# Mutating an antibody Fv against a Pseudomonas Cache domain-containing protein

Target, a Cache domain-containing protein from Pseudomonas: MQGDVQAAECFMFDTLQRDQRFELFYLVDRTGTQISENIGLEKDSASPNCKGRNWVQRPWFREVAEHLTSHITPAYRSSATDAFCITVSVPIFAANGQLHRVLAADVRLSALV

Starting Fv: VH: QVQLQESGPGLVKPSETLSLTCTVSGFSIDNEDLHWVRQAPGKGLEWLGVIQPGGSAQYNTPFTSRLTISVDTSKNQFSLKLSSVTAADTAVYYCAREINHAFYHWGQGTLVTVSS VL: EIVLTQSPDFQSVTPKEKVTITCRASQSVFFYLHWYQQKPDQSPKLLIKHYSVTLSGIPSRFSGSGSGTDFTLTINSLEAEDAATYYCQQTSNDPLTFGQGTKLEIK

A model of the two together, with the target as the first chain:
């Protein structure tokens, strides 16, 4: 189980290196619990540890879990970076077609120009 | 403000148990990976082990038979016990908080000397 | 167990010079490689996580690069305050391991 989370974190890190629009990636399970670390930029020594937190009420999780399609939020203040961003999120399906994970990424508003 | 502070006896006799406590402030330890690291005088850093959310601990191989790491969430503390110590266990002991796989916050360290 | 071998063990350096410290892992650690600075009588301080991501508040003269098994910490114009011991650390596999350290002194 931890091995597939490490593989996902490697994908997140590689994607950040290739695409400057993204600031942060995180992975949650189908219940909305974060199972990866936050991969991306860090702000300071007081950065919150988000692994193990539940995000079921956030639009970027809820909309994907309900509709099983990607979602893009309106601009909001990120709890991880304390900056205004847009979150894009996508479902990841198990082999049986059921929702397995939700992958989310924060894009800083300035990067959309 | 995040702080970690090691405490415990600075002198321990050979064959006895070394016992240290790390008291943390600025965060709750409930959902944290919390580590112990030591450094013998003039030597490098040696990872001892981690306690993960839910109380699961992992220990570095040489210490699996004599190291115990535990947590007291009500006091926001976690602890190290190292049994059957020898002079080779003389070191500065650090507690550390892991965020994003890296050790962001370290205690100041406490020297423990093993001597008769 | 993943062994991290740093080079050099020790270097006496002149201010303003570029300093390069290497860390070689015995097997791939992917991006899970971090760099710490430790000044005398102080605890380690995280400089760089994930081999290249510099933490907030770290001077821009510090940078990291590498991939997989070969990693480099660079100080692009050494200052007197940079005299310290530097450690790499891998967190890809248990047990977590540190390099043996590289001590920098001012010439």

The site had two parts. A target helix bearing Gln6, Glu9, Cys10 and Phe13 met mainly light-chain aromatic residues, while an acidic target loop from Glu37 to Asn49 met mainly the heavy chain.

Every structure and outcome here reflects a prediction model's view of the interface, not a laboratory measurement. Numbering is sequential along each chain, and antibody residues are marked heavy or light. Each mutant was compared with the parent sequence, the best design at that point.

## Heavy Y104F and light T54D

Heavy Tyr104 lay against target Glu42 and hydrogen-bonded to it; light Thr54 had no lasting contact. By the model's reckoning, the mutant was a stronger binder than the parent sequence, and both mutations were kept.

Heavy Phe104 rested on target Ser45, and light Asp54 grazed target Lys43. Light Val53 and Ser56 gained contacts with target Leu41 and Lys43, respectively, so the pair may have helped the loop settle against CDR-L2.

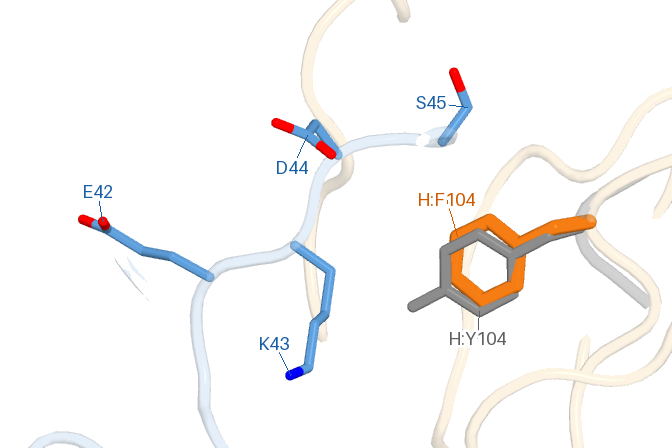
Heavy Y104F near target Glu42 to Ser45, with the old side chain gray, the new one orange and target residues blue. The close-ups each come from a single predicted structure, whose polar contacts are dashed; the description keeps to bonds found in a majority of the models.

## Light S56E

Light Ser56 shared a backbone hydrogen bond with target Lys43 and touched target Asp44. S56E was expected to raise affinity and joined the parent sequence.

Light Glu56 bonded to the backbone of target Asp44 and touched target Ser45. Light Lys49 gained a salt bridge to target Asp44, and heavy Asp33 no longer sat near target Glu37. An added acid probably helped this acidic loop bind indirectly, by reseating it.

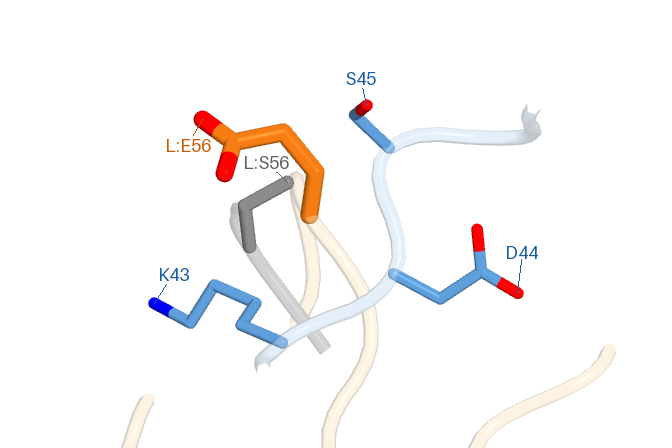
Light S56E with target Lys43, Asp44 and Ser45.

## Light F31P and S92D

Light Phe31 nestled among target Glu9, Cys10, Phe13 and Ile39; light Ser92 hydrogen-bonded to target Gln6. With both mutations, binding was expected to decrease sharply relative to the parent sequence.

The mutant could not be placed reliably, so its contacts were unknown. Losing an aromatic anchor on the helix was one plausible cause.

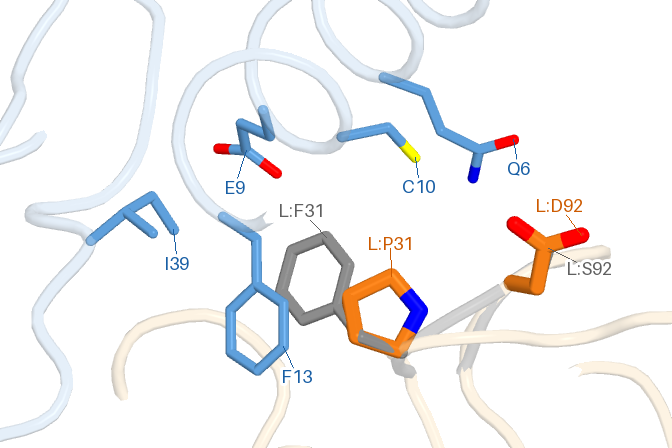
Light F31P and S92D laid onto the parent's pose, with target Gln6, Glu9, Cys10 and Phe13.

## Heavy N100R and F104I

Heavy Asn100 hydrogen-bonded to target Glu37 and Asp44; heavy Phe104 lay against target Asp44 and Ala46. The mutations were predicted to leave the Fv far less able to bind.

Heavy Arg100 formed a salt bridge with target Glu42, and heavy Ile104 touched target Ser45. However, target Asp44 lost light Lys49 and neared the acidic light Glu56, which may have outweighed the new bridge.

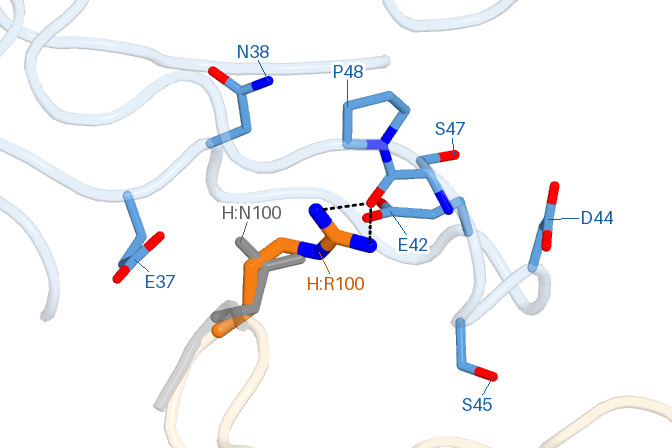
Heavy N100R with target Glu37, Glu42, Asp44 and Ser47.

## Heavy N31Y, light Y51L and L55R

Heavy Asn31 bonded to the backbone of target Lys51, light Tyr51 engaged target Phe13 and Gln17, and light Leu55 touched target Asp44. Introducing these mutations was predicted to lower binding.

Heavy Tyr31 reached target Arg53, and light Arg55 paired with target Asp44, but light Leu51 only brushed target Phe13. A looser hold on the helix may have dominated.

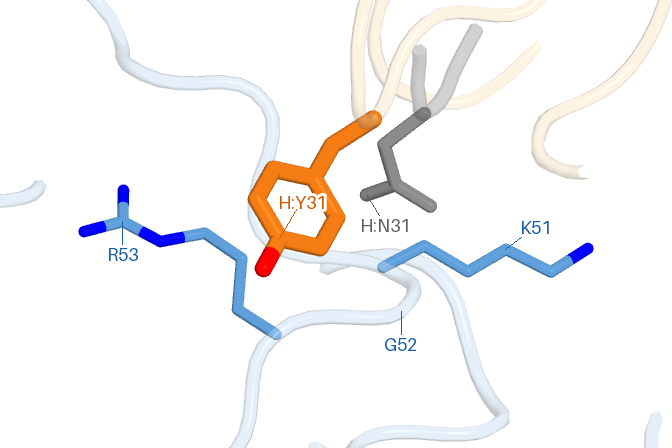
Heavy N31Y with target Lys51, Gly52 and Arg53.

## Heavy E32F and F104N, light L55R

Heavy Glu32 hydrogen-bonded to target Asn49, while heavy Phe104 and light Leu55 both touched target Asp44. Set against the parent sequence, the mutant was modelled as binding much more weakly.

Light Arg55 again formed its salt bridge, but heavy Phe32 met target Asn49 without a hydrogen bond, and heavy Asn104 scarcely reached target Asp44. The bridge apparently could not offset those losses.

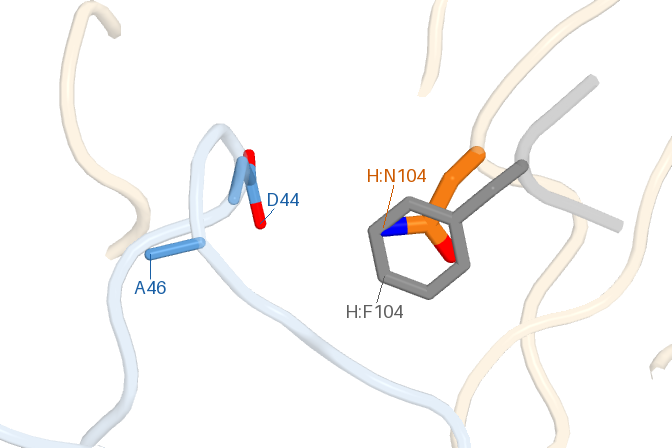
Heavy F104N with target Asp44 and Ala46.

## Heavy H101R

Heavy His101 hydrogen-bonded to target Glu9 and leaned on target Glu37. By the model's reckoning, H101R was a far weaker binder than the parent sequence.

The arginine formed salt bridges with both glutamates, yet approached the positive target Lys51, and heavy Asn31, Asn100 and Phe104 lost contacts. It was probably too long for this spot, however attractive its charge.

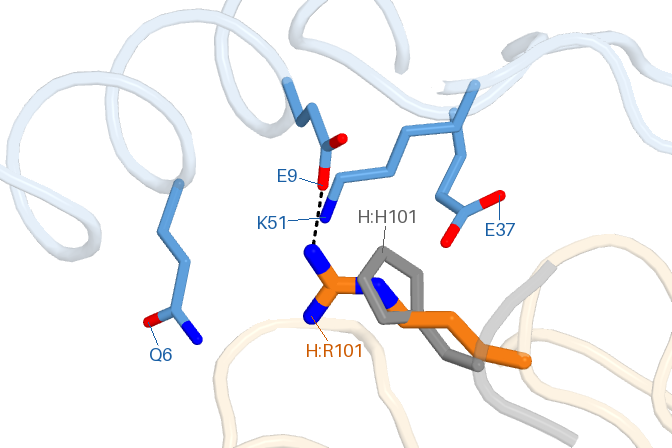
Heavy H101R with target Glu9, Glu37 and Lys51.

## Heavy N31Q and H101R, light S52F

Heavy Asn31 bonded to target Lys51, heavy His101 engaged target Glu9 and Glu37, and light Ser52 grazed target Phe13. The combination was expected to lower affinity greatly.

Light Phe52 settled on target Phe13 and Gln17, while heavy Gln31 made only glancing contacts. Heavy Arg101 again neared target Lys51 and, given its effect alone, was the likeliest cause.

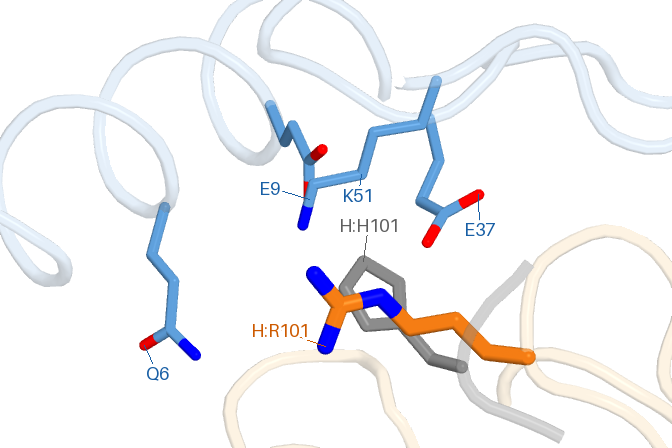
Heavy H101R with target Gln6, Glu9, Glu37 and Lys51.

## Heavy E32D, light S52K and L55I

Heavy Glu32 bonded to target Asn49, light Ser52 skimmed target Phe13, and light Leu55 touched target Asp44. With these mutations, binding was expected to increase, and all three entered the parent sequence.

Heavy Asp32 kept the hydrogen bond, and light Ile55 only brushed the loop. Light Lys52 stretched along target Phe13 and hydrogen-bonded to target Gln17. That fuller coverage of the helix may explain the gain, though no mutant isolated it.

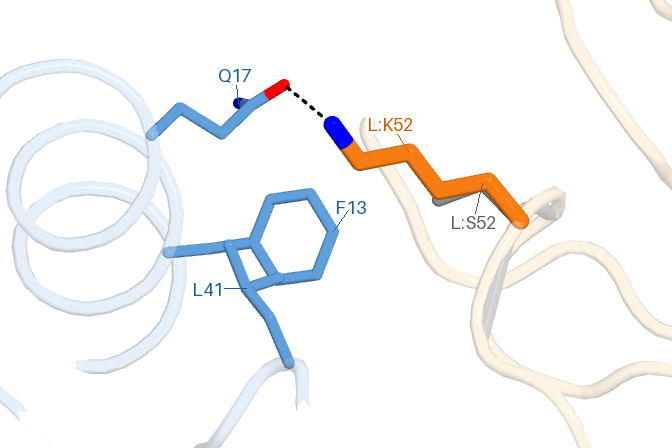
Light S52K with target Phe13, Gln17 and Leu41.

## Light F30R, D54L and E56S

Light Phe30 covered target Gln6 and Cys10; light Asp54 and Glu56 shared backbone hydrogen bonds with target Asp44. The mutations were predicted to leave the Fv less able to bind.

Light Arg30 retained the helix contacts, light Leu54 touched target Lys43, and light Ser56 bonded to target Asp44. The backbone pairing disappeared, however, probably loosening the loop.

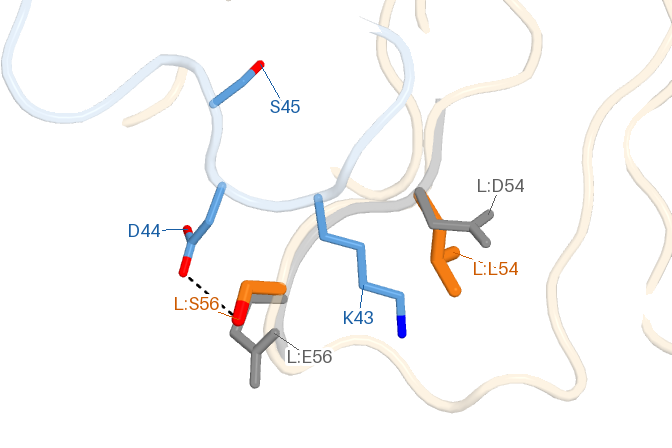
Light E56S and D54L with target Lys43, Asp44 and Ser45.

## Heavy D32S and I99H

Heavy Asp32 bonded to target Asn49, and heavy Ile99 rested on target Ala46. Introducing the pair was predicted to lower binding substantially.

Heavy Ser32 hardly reached target Asn49, and heavy His99 bonded to target Glu42. Heavy Phe104 and light Lys49 lost packing, suggesting a less favorably seated loop.

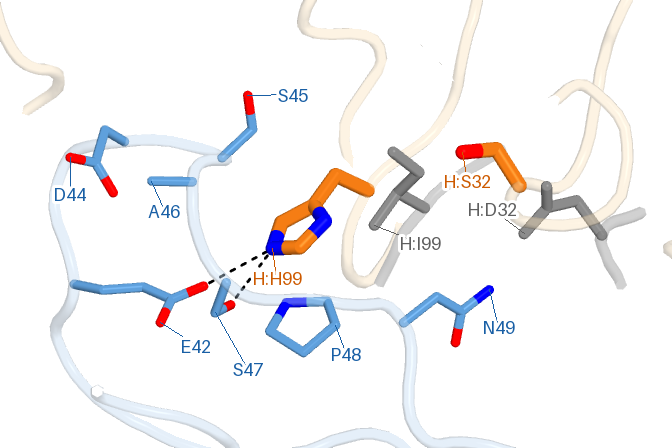
Heavy I99H and D32S with target Glu42, Ser45, Ala46 and Asn49.

## Heavy N100L and light Y32D

Heavy Asn100 bonded to the backbone of target Asn38; light Tyr32 touched target Met1 and Gln6 and bonded to target Glu9. Versus the parent sequence, predicted binding was far weaker.

No dependable arrangement of the complex emerged. Replacing a hydrogen-bonding ring with an acid beside target Glu9 may have caused repulsion.

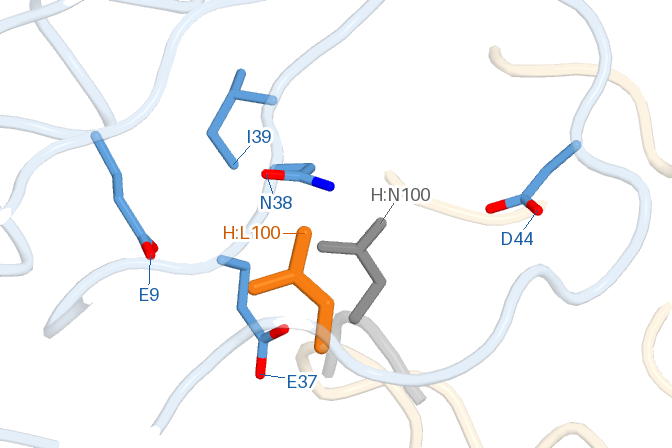
Heavy N100L laid onto the parent's pose, with target Glu9, Glu37 and Asn38.

## Light F30L and T91V

Light Phe30 lay over target Gln6 and Cys10, and light Thr91 grazed target Met1. By the model's reckoning, the mutant was about as good a binder as the parent sequence, which was retained.

Light Leu30 covered the same residues, suggesting that a ring was unnecessary there. Light Val91 had no persistent contact.

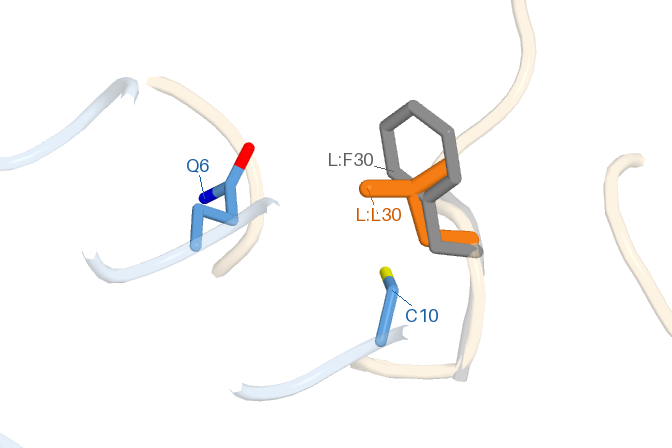
Light F30L with target Gln6 and Cys10.

## Heavy D32R

Heavy Asp32 hydrogen-bonded to target Asn49. D32R was expected to lower affinity severely.

The arginine bonded instead to the backbone of target Ser47 and Pro48, while heavy His101 lost target Glu9 and Glu37. The long side chain seemed to gain its contacts at the expense of more valuable ones.

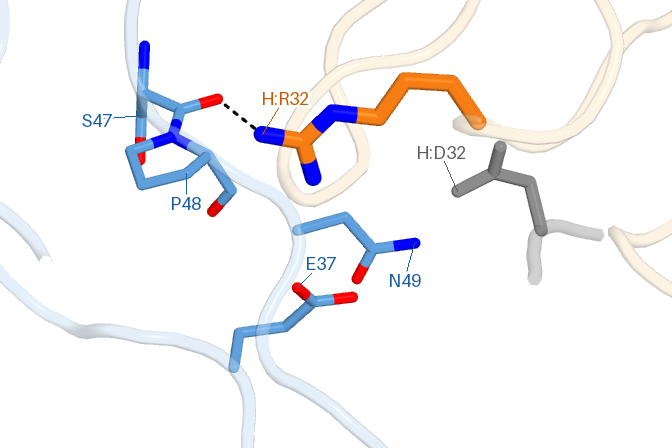
Heavy D32R with target Glu37, Ser47, Pro48 and Asn49.

## Heavy D32N and I99W, light I55K

Heavy Asp32 bonded to target Asn49, heavy Ile99 touched target Ala46, and light Ile55 skimmed target Lys43 and Asp44. With these mutations, binding was expected to decrease.

Heavy Asn32 and light Lys55 made only faint contact. Heavy Trp99 spread across target Asp44, Ser47 and Asn49, possibly crowding out heavy Phe104, which lost its packing.

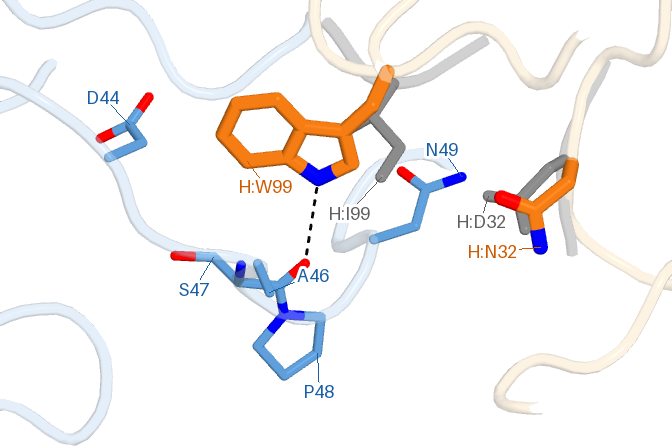
Heavy I99W and D32N with target Asp44, Ala46, Ser47 and Asn49.

## Light T91I

Light Thr91 only just reached target Met1. T91I was predicted to leave the Fv about as able to bind, and was not carried forward.

Light Ile91 had no stable contact, suggesting a peripheral position. As in the F30L and T91V mutant, heavy Asn100 lost its bond to target Asn38 at no evident cost.

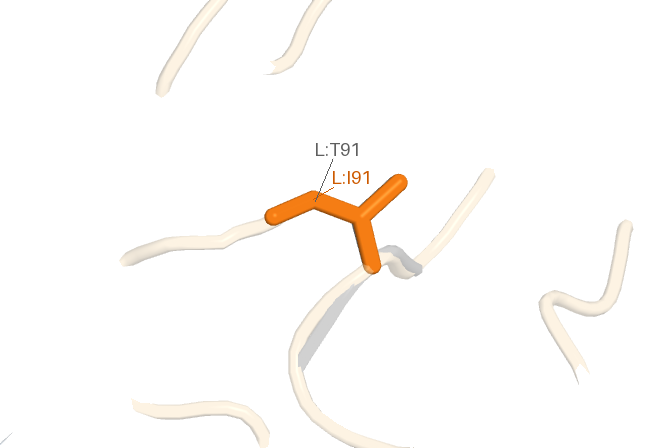
Light T91I, with no target residue near enough to draw.

## Heavy N100G, light Y51A and D54N

Heavy Asn100 bonded to target Asn38, light Tyr51 engaged target Phe13 and Gln17, and light Asp54 met target Lys43 and Asp44. Introducing these mutations was predicted to lower binding.

Light Asn54 preserved the backbone bond to target Asp44, but light Ala51 lost the helix and heavy Gly100 merely grazed target Glu37. The truncations probably removed useful contact surface.

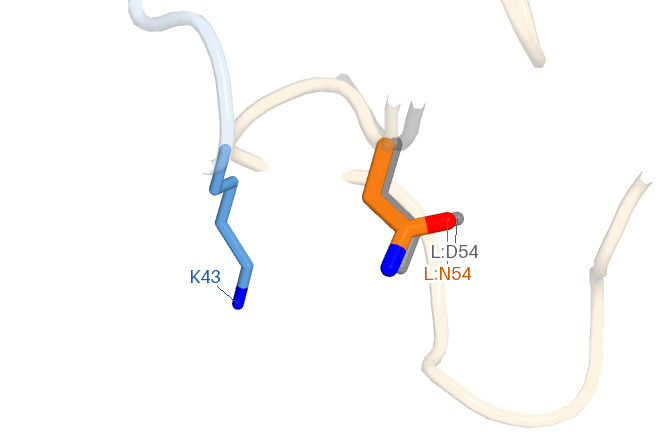
Light D54N with target Lys43.

## Heavy D32W, N100K and F104V

Heavy Asp32 and Asn100 bonded to target Asn49 and Asn38, respectively; heavy Phe104 covered target Asp44 and Ala46. Compared with the parent sequence, the mutant was computed to bind far more weakly.

The Fv shifted on the target. Heavy Trp32 met target Ser45 and Ala46, heavy Lys100 brushed target Leu41, and heavy Val104 lost steady contact. Changing these side-chain sizes together probably spoiled the fit.

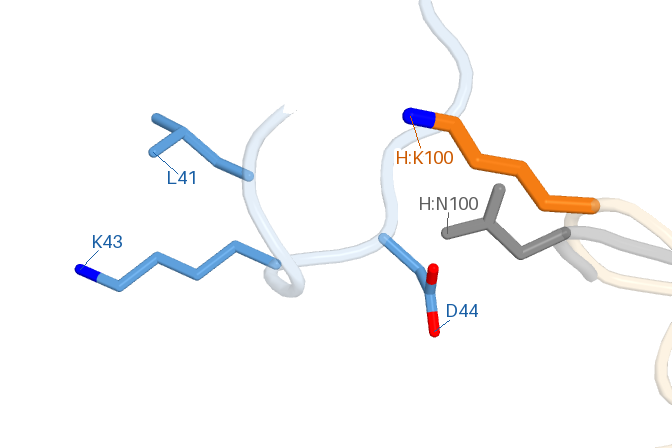
Heavy N100K, with the parent laid onto the new pose, near target Leu41, Lys43 and Asp44.

## The resulting design

The best design carried heavy E32D and Y104F with light S52K, T54D, L55I and S56E. It was predicted to bind far better than the starting Fv, with a confidently modelled interface.

Final Fv: VH: QVQLQESGPGLVKPSETLSLTCTVSGFSIDNDDLHWVRQAPGKGLEWLGVIQPGGSAQYNTPFTSRLTISVDTSKNQFSLKLSSVTAADTAVYYCAREINHAFFHWGQGTLVTVSS VL: EIVLTQSPDFQSVTPKEKVTITCRASQSVFFYLHWYQQKPDQSPKLLIKHYKVDIEGIPSRFSGSGSGTDFTLTINSLEAEDAATYYCQQTSNDPLTFGQGTKLEIK

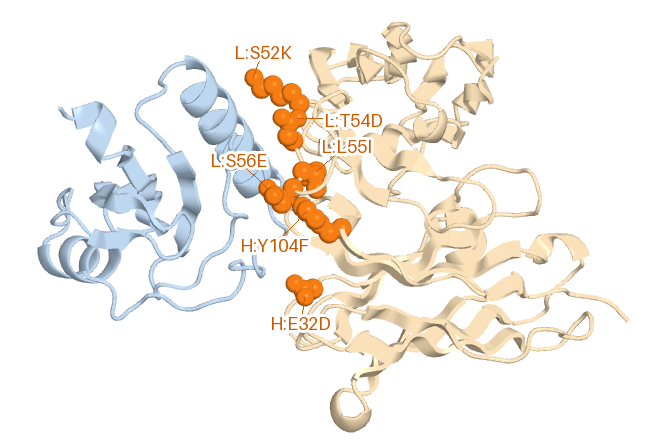
The final complex, with the target pale blue, the Fv pale orange and side chains that differ from the start as orange spheres.

## What this target wants from a binder

On the target helix, the predictions favor aromatic side chains at light 31, 32 and 51, although these were only changed alongside other positions. Light 30 accepts leucine as well as phenylalanine, and light 91 tolerates valine or isoleucine. Lysine at light 52 appears to suit target Phe13 and Gln17, offering a nonpolar stem and a hydrogen-bonding tip.

On the target loop, they favor holding target Asp44 through the backbones of light Asp54 and Glu56, a salt bridge from light Lys49 and the ring of heavy Phe104. They also favor histidine at heavy 101 beside target Glu9 and Glu37, an acid at heavy 32 for target Asn49, and keeping heavy Ile99 and Asn100.

The predictions argue most directly against arginine at heavy 32 or 101. Combinations that removed the rings at light 31, 32 or 51, or at heavy 104, also fared poorly. Acidic as the site is, a new salt bridge is not expected to pay for disturbing the existing fit.